User: The target is a nitroreductase family deazaflavin-dependent oxidoreductase from Actinomycetes.

Target sequence: MRGLVRIGLVPHVVVLTVRGRTSGEPRSLPVTPIEQGGSIWLVSPYGTVAWVRNVRAAGDITLSRGRTIRRFTTREARPDEVGPVLKRYVAVVPIVLPYFAAGVADPAEAFAAEADRHPVFELTAVDGSGSLGGPGPAPRNV

Starting minibinder: NIYEIITKIAAIILSILQKLYFKLKRIYLKNKGSGLGKKLKKKIKITKKIESKVLKSVHELNEKQN

Modelled complex:
Amino acid sequence: MRGLVRIGLVPHVVVLTVRGRTSGEPRSLPVTPIEQGGSIWLVSPYGTVAWVRNVRAAGDITLSRGRTIRRFTTREARPDEVGPVLKRYVAVVPIVLPYFAAGVADPAEAFAAEADRHPVFELTAVDGSGSLGGPGPAPRNV
Amino acid sequence: NIYEIITKIAAIILSILQKLYFKLKRIYLKNKGSGLGKKLKKKIKITKKIESKVLKSVHELNEKQN
């Protein structure tokens, strides 16, 4: 889990795969999951875009890096969770700052004020995760 | 399948750029206000610009695949 998300203080860019809500086909894109408050989170700095709509419809995703593939269920963050997560996100992914009105020095409340512009999902790992056959057998290093 | 390959390659490139950004940022903070610091600030700006372009391109490609 931790090796999938980050090495030391620098997060990994990993591949998100989610079913297309219309096509049913797997759709992939690079994302930077972050750790905040003991949980793992995904953030869309760009608002409600295609991958966000797909995640909302599917409710589960995989994250992969190299041969490691892990499955997660998703939950949209509660309003009180969004501010702290967004503040952490822009600190570890500074290139997204132009999409935010708040800056790195602003309190979490400033980020909470723009929560509607930046969908946030909590990721919860699923036992027996493996993207090659869906949920089922014991996890493997792929 | 070509989109999956492009995505994997992009993730690798973005990871490298992220690591480079933080490494340059750390050295920059130790040398702020010097000639080396000015060169590092420029390299940091270029690294962020490339990372942004790669990320935007892959994001737009994903938008076409609903």
């Amino acid at each position: 889990m931790r090796g999938l998300v980050r090495i030391g203080l620098v997060p990994h860019v990993v591949v998100l795969t989610v079913r297309g809500r219309t096509s049913g086909e797997p759709r992939s894109l690079p994302v930077t999951p972050i750790e905040q408050g003991g949980s793992i989170w995904l953030v869309s700095p760009y608002g409600t875009v295609a991958w966000v709509r797909n995640v909302r419809a599917a409710g589960d995703i995989t994250l992969s890096r190299g041969r490691t593939i892990r499955r997660f269920t998703t939950r949209e963050a509660r309003p009180d969770e969004v501010g702290p997560v967004l503040k952490r996100y822009v600190a570890v992914v500074p290139i997204v700052l132009p999409y935010f009105a708040a800056g790195v020095a602003d309190p979490a409340e400033a980020f909470a004020a723009e929560a509607d512009r930046h969908p946030v999902f909590e990721l919860t790992a699923v036992d027996g995760s493996g993207s090659l056959g869906g949920p089922g057998p014991a996890p493997r290093n792929v | 399948n070509i989109y999956e390959i492009i995505t994997k390659i992009a993730a690798i490139i973005l990871s490298i750029l992220q690591k480079l950004y933080f490494k340059l940022k750390r050295i920059y903070l130790k040398n702020k206000g010097s000639g080396l610091g000015k060169k590092l600030k420029k390299k940091i700006k270029i690294t962020k610009k490339i990372e942004s372009k790669v990320l935007k391109s892959v994001h737009e490609l994903n938008e076409k695949q609903n």

Expert: The structures and binding effects here are model predictions, so experiments might show something different.

User: True or false: K8L would cost the binder some of its binding.

Expert: False; predicted binding is retained. K8, in the binder's first helix, only grazes target V15, and leucine finds no steady contact. The starting design remains the current lead.

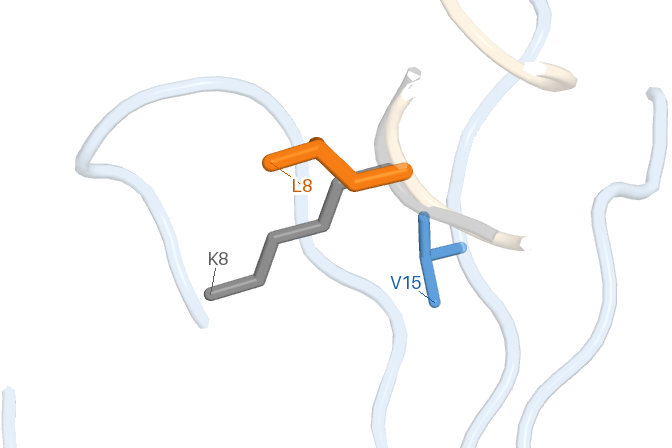
K8L is shown near target V15, with the old side chain gray, the new one orange and target residues blue. Throughout, dashed lines are the polar contacts of just the one model drawn; only those that persist from model to model count as bonds in the text.

User: How does A11L with E51V change affinity?

Expert: It probably lowers it greatly. A11 lies against target V13, V15 and P30, while E51, in the second helix, rests on target I95. This candidate cannot be placed reliably on the target. Leucine may crowd position 11, but neither substitution can be blamed alone.

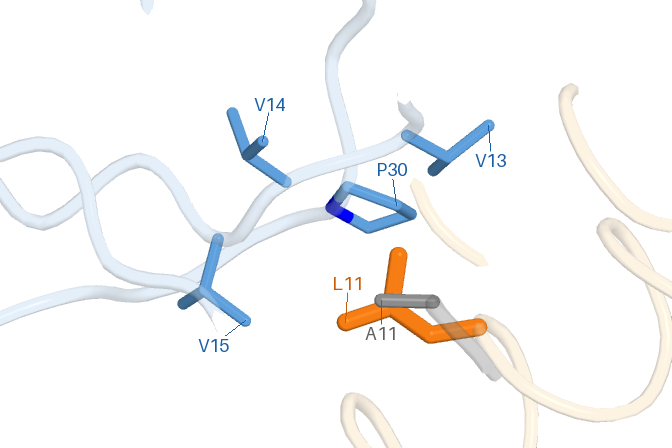
A11L is shown with target V13, V14, V15 and P30.

User: If L14W were made, would binding suffer?

Expert: Yes, binding is predicted to suffer. Both side chains reach from the first helix to target V13 and P30, but binder S15 and N62 lose hydrogen bonds to the backbone of target V13 and S28. Although other bonds form, the bulky ring may shift the binder unfavorably.

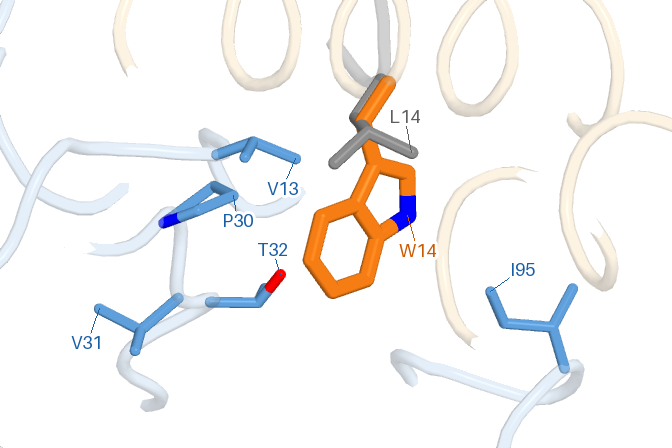
L14W is shown with target V13, P30, T32 and I95.

User: Claim: the Q18H candidate and the current lead bind about equally. True or false?

Expert: True, as modelled. Q18, in the first helix, brushes several target residues. Histidine settles against target P11 and hydrogen-bonds to the backbone of target V92, without a clear benefit.

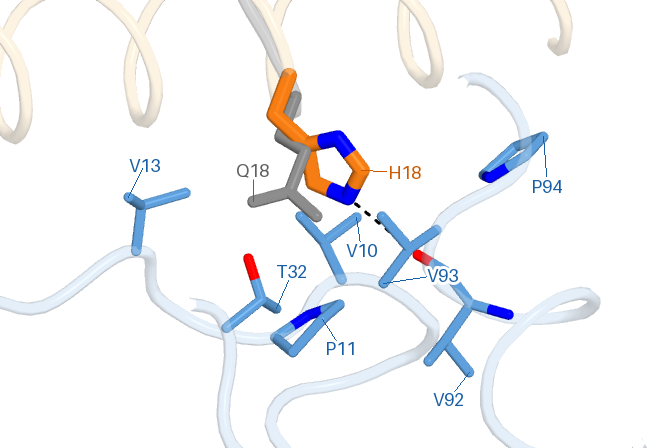
Q18H is shown with target P11, V13, T32 and V92.

User: Sort L55V into one of three bins: stronger binder, weaker binder, or no change.

Expert: No predicted change. L55, in the second helix, skims target P30, Y46 and I95, and valine skims only Y46. Such light contacts apparently cost little to lose.

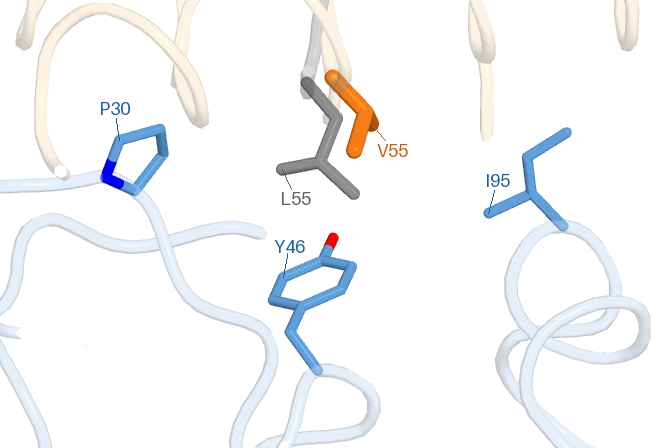
L55V is shown with target P30, Y46 and I95.

User: True or false: K19Q would cost some binding.

Expert: False; computed binding holds. Glutamine turns this first-helix position's faint touch on target V10 into closer packing, but the current lead stays.

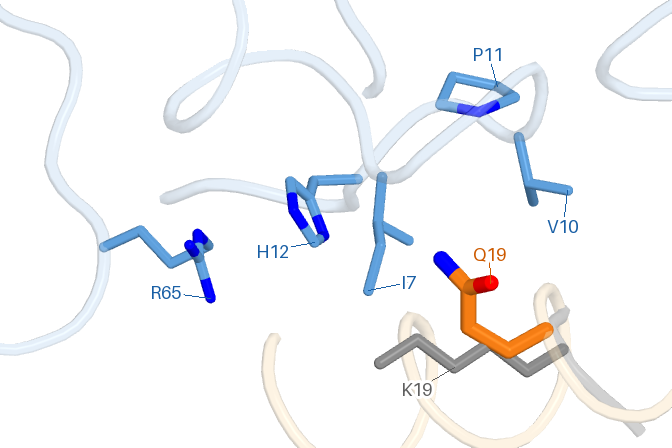
K19Q is shown with target V10, H12 and R65.

User: How does H59F with Q65I change affinity?

Expert: It probably leaves it unchanged. Both second-helix positions keep their partners: either ring at 59 meets target Y46 and V49, and residue 65 still lies against target R27. Its hydrogen bond to R27 uses the binder's backbone, which isoleucine also supplies.

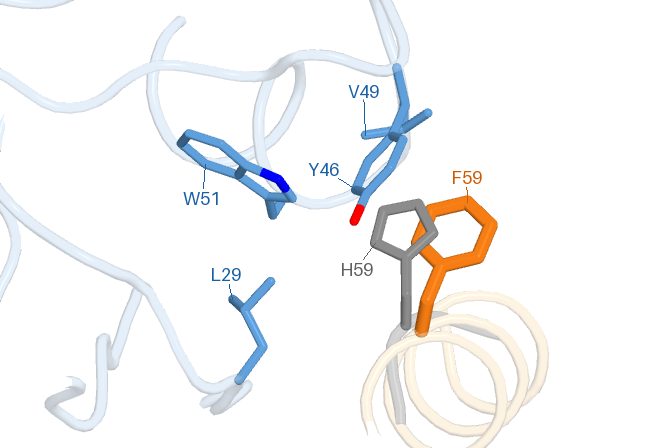
H59F is shown with target L29, Y46, V49 and W51.

User: If K48M were made, would binding suffer?

Expert: No, predicted binding improves. K48, in the second helix, contacts target I95, whereas methionine covers both P94 and I95, and binder L55 also closes onto I95. An uncharged, flexible side chain plausibly suits this nonpolar patch. This candidate becomes the current lead.

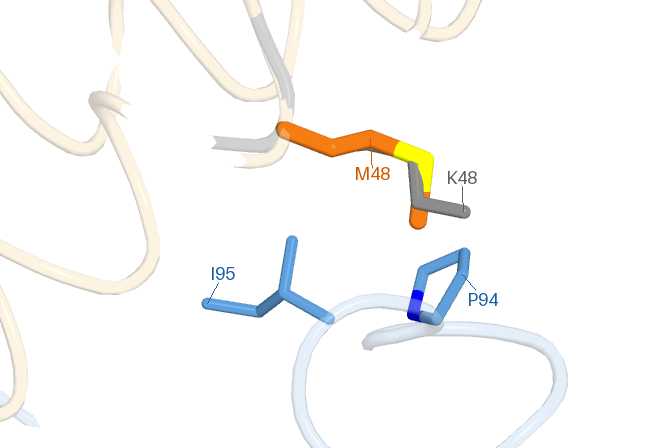
K48M is shown with target P94 and I95.

User: Claim: the Q18F candidate and the current lead bind about equally. True or false?

Expert: False; it is predicted to bind worse. Phenylalanine replaces glutamine's glancing contacts with packing against target P11, V13, T32, V93 and I95. The added contacts do not explain the loss.

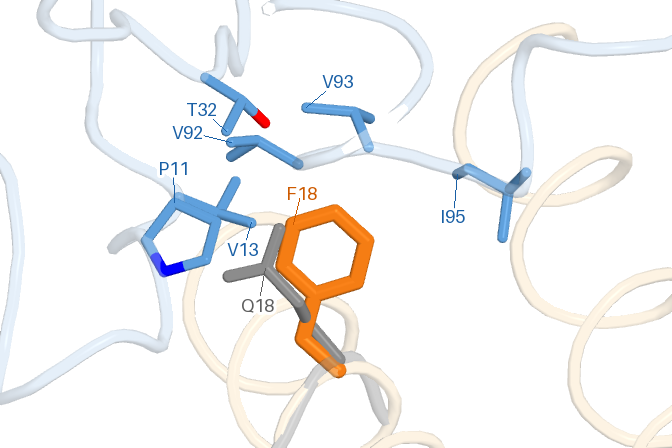
Q18F is shown with target P11, V13, T32, V93 and I95.

User: Which bin fits E51I: stronger, weaker, or no change?

Expert: Much weaker, by prediction. Both side chains rest on target I95, but binder H59 loses its contact with target L29 and its hydrogen bond to the backbone of target P30. Branching near the backbone may reseat the second helix, though the cause is uncertain.

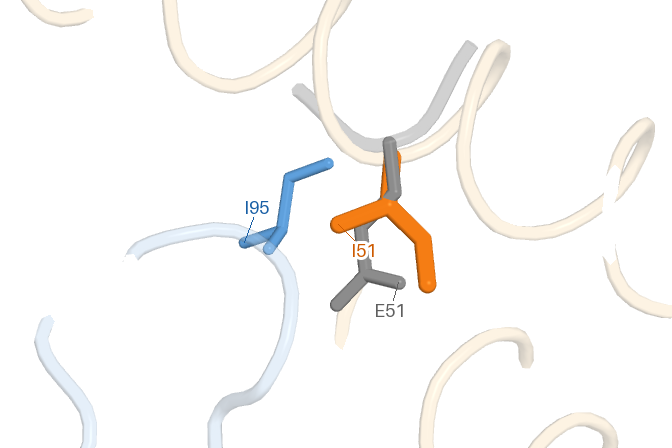
E51I is shown with target I95.

User: True or false: A11W with E63F would cost some binding.

Expert: True, and the predicted loss is large. In the current lead, A11 sits close to target V13, V15 and P30, while E63, late in the second helix, contacts target V49 and A50 and hydrogen-bonds to A50's backbone. The candidate has no dependable bound arrangement. Crowding at 11 or loss of that bond could be responsible.

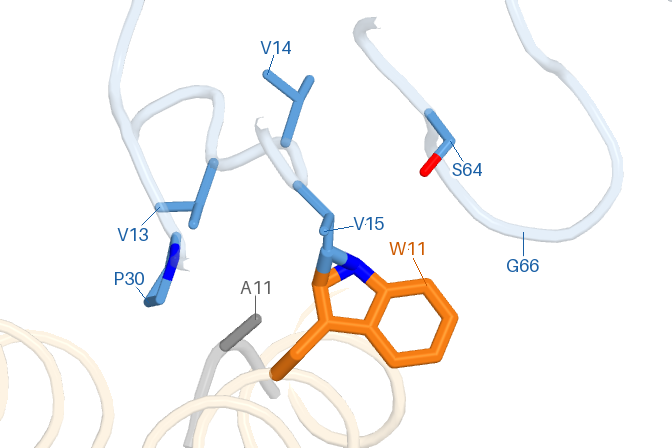
A11W is shown with target V13, V15 and P30.

User: How does K19Q change affinity now that M48 is present?

Expert: It probably leaves it unchanged. K19 lies near the similarly positive target R65. Glutamine removes that pairing and just brushes target I7, V10 and H12, suggesting that any repulsion is minor.

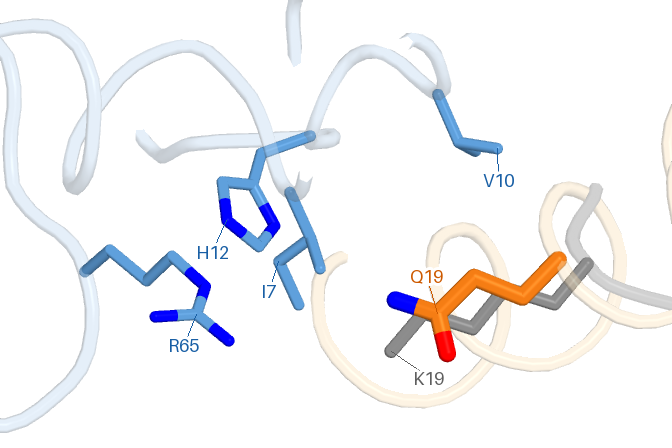
K19Q is shown with target I7, V10, H12 and R65.

User: If F22H were made, would binding suffer?

Expert: No, it is expected to improve. F22, in the first helix, leans on target V92 and P94. Histidine keeps the V92 contact and hydrogen-bonds to its backbone, which a phenyl ring cannot do. Binder Q18 and K19 also gain hydrogen bonds to target T32 and H12, so a polar ring seems to suit this site. F22H joins K48M in the current lead.

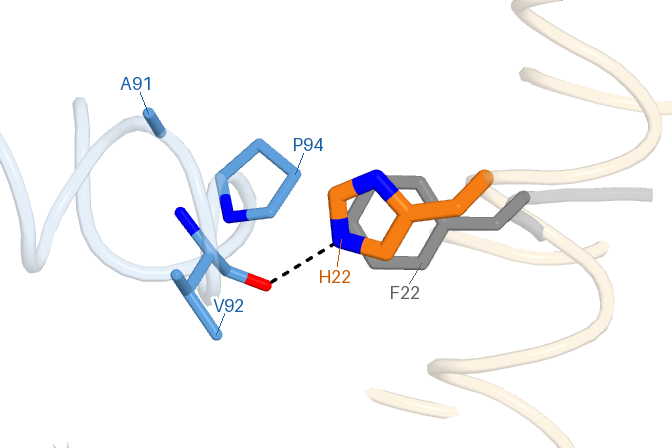
F22H is shown with target A91, V92 and P94.

User: Claim: a candidate with S15D and V58A binds about as well as the current lead. True or false?

Expert: False; it is predicted to bind better. S15, in the first helix, simply rests against target V13. Aspartate keeps that contact, hydrogen-bonds to target H12 and the V13 backbone, and forms a salt bridge with target R65. In the second helix, alanine preserves valine's contact with target P30. The polar network is a likely contributor, although the substitutions are not tested separately. Both enter the current lead.

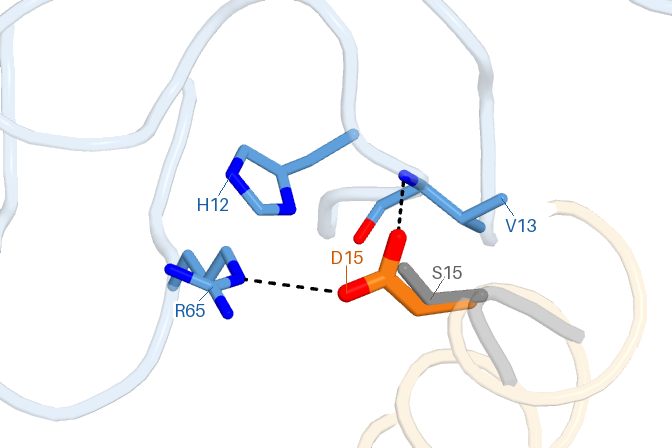
S15D is shown with target H12, V13 and R65.

User: Sort E63D: stronger binder, weaker binder, or no change.

Expert: No change is predicted. The shorter acid gives up packing against target A50 but keeps the hydrogen bond to its backbone, which may be enough. The current lead keeps E63.

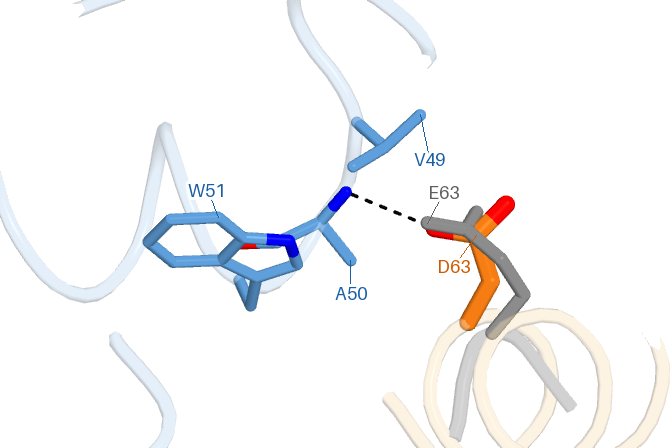
E63D is shown with target V49, A50 and W51.

User: True or false: K8R would cost some binding.

Expert: False; modelled binding is retained. Arginine, like lysine, hardly reaches target V15. Together with K8L, this suggests that position 8 contributes little.

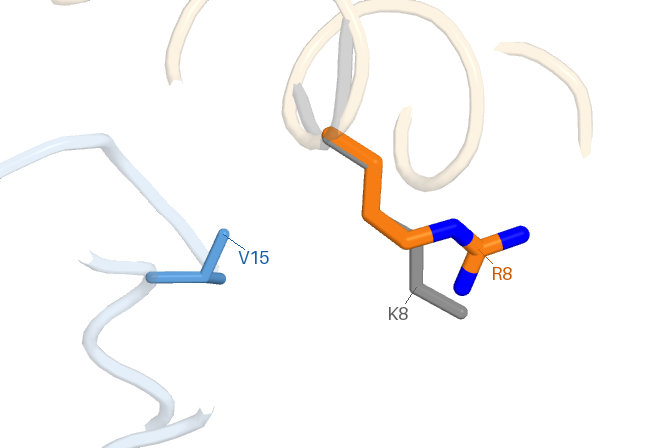
K8R is shown with target V15.

User: How does D15V with A58G change affinity?

Expert: It probably lowers it. Valine still touches target V13 but loses aspartate's hydrogen bonds and salt bridge, and binder Q18, K19 and H22 lose hydrogen bonds too. Glycine, lacking alanine's methyl group, scarcely meets target P30 and may loosen the helix. Either substitution could contribute.

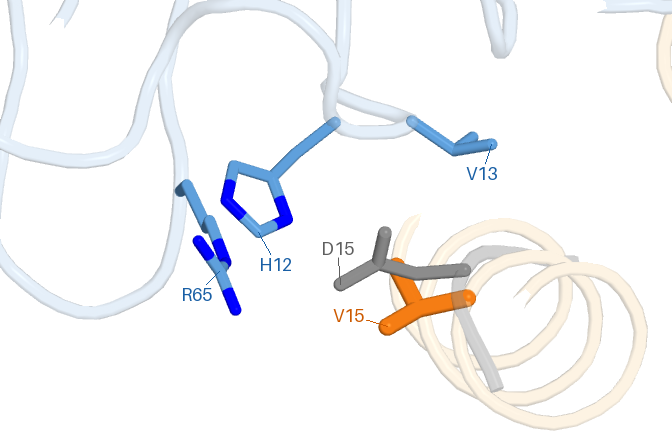
D15V is shown with target H12, V13 and R65.

User: If Y21I and M48V were made, would binding suffer?

Expert: Yes, predicted binding falls. Y21, in the first helix, lies against target P94, which isoleucine only grazes. Valine at 48 keeps target I95 but loses P94, and binder S52 loses contact with I95. The shorter pair probably covers this patch too thinly, though each one's share is unknown.

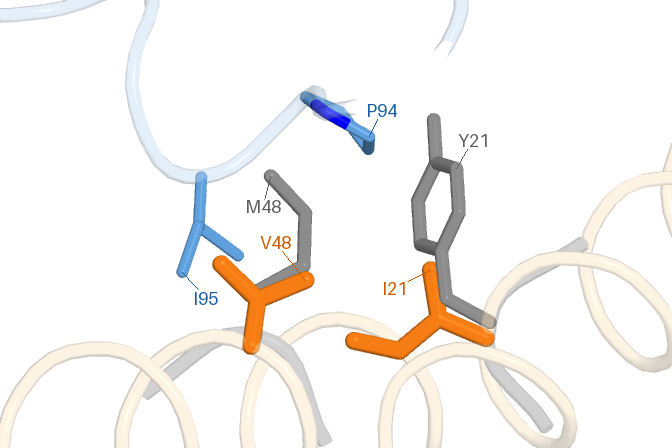
M48V and Y21I are shown with target P94 and I95.

User: Which candidate ranks best overall?

Expert: The one carrying S15D, F22H, K48M and V58A. It is predicted to bind far better than the start, with a confidently modelled interface.

Its sequence: NIYEIITKIAAIILDILQKLYHKLKRIYLKNKGSGLGKKLKKKIKITMKIESKVLKSAHELNEKQN

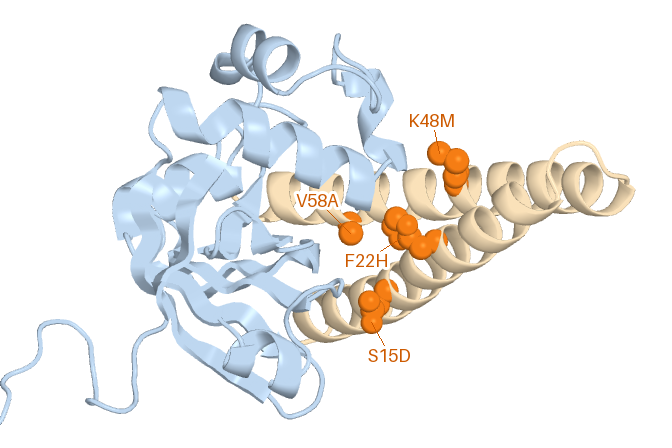
The whole final complex is shown with the target pale blue, the binder pale orange and side chains that differ from the start as orange spheres.

User: What does this target want from a binder?

Expert: The predictions favor two helices that cover nonpolar patches and place polar groups beside them. Target P94 and I95 suit a long nonpolar side chain at binder position 48, alongside Y21's ring. Binder L14 covers target V13 and P30, where a small A58 suffices in the presence of D15, and binder T7 meets target V15, S28 and L29.

The favored polar groups are an acid at 15, facing target H12 and R65, and histidine at 22, reaching the backbone of target V92. Binder H59, N62 and E63 add hydrogen bonds to the target backbone, though 63 tolerates aspartate and 59 accepts phenylalanine together with Q65I. Positions 8, 19 and 55 tolerate the substitutions tried.

The predictions argue against tryptophan at 14, phenylalanine at 18 and especially isoleucine in place of E51. With less certainty, because the evidence comes from paired substitutions, they also discourage enlarging A11, shortening Y21 and M48, or combining valine at 15 with glycine at 58.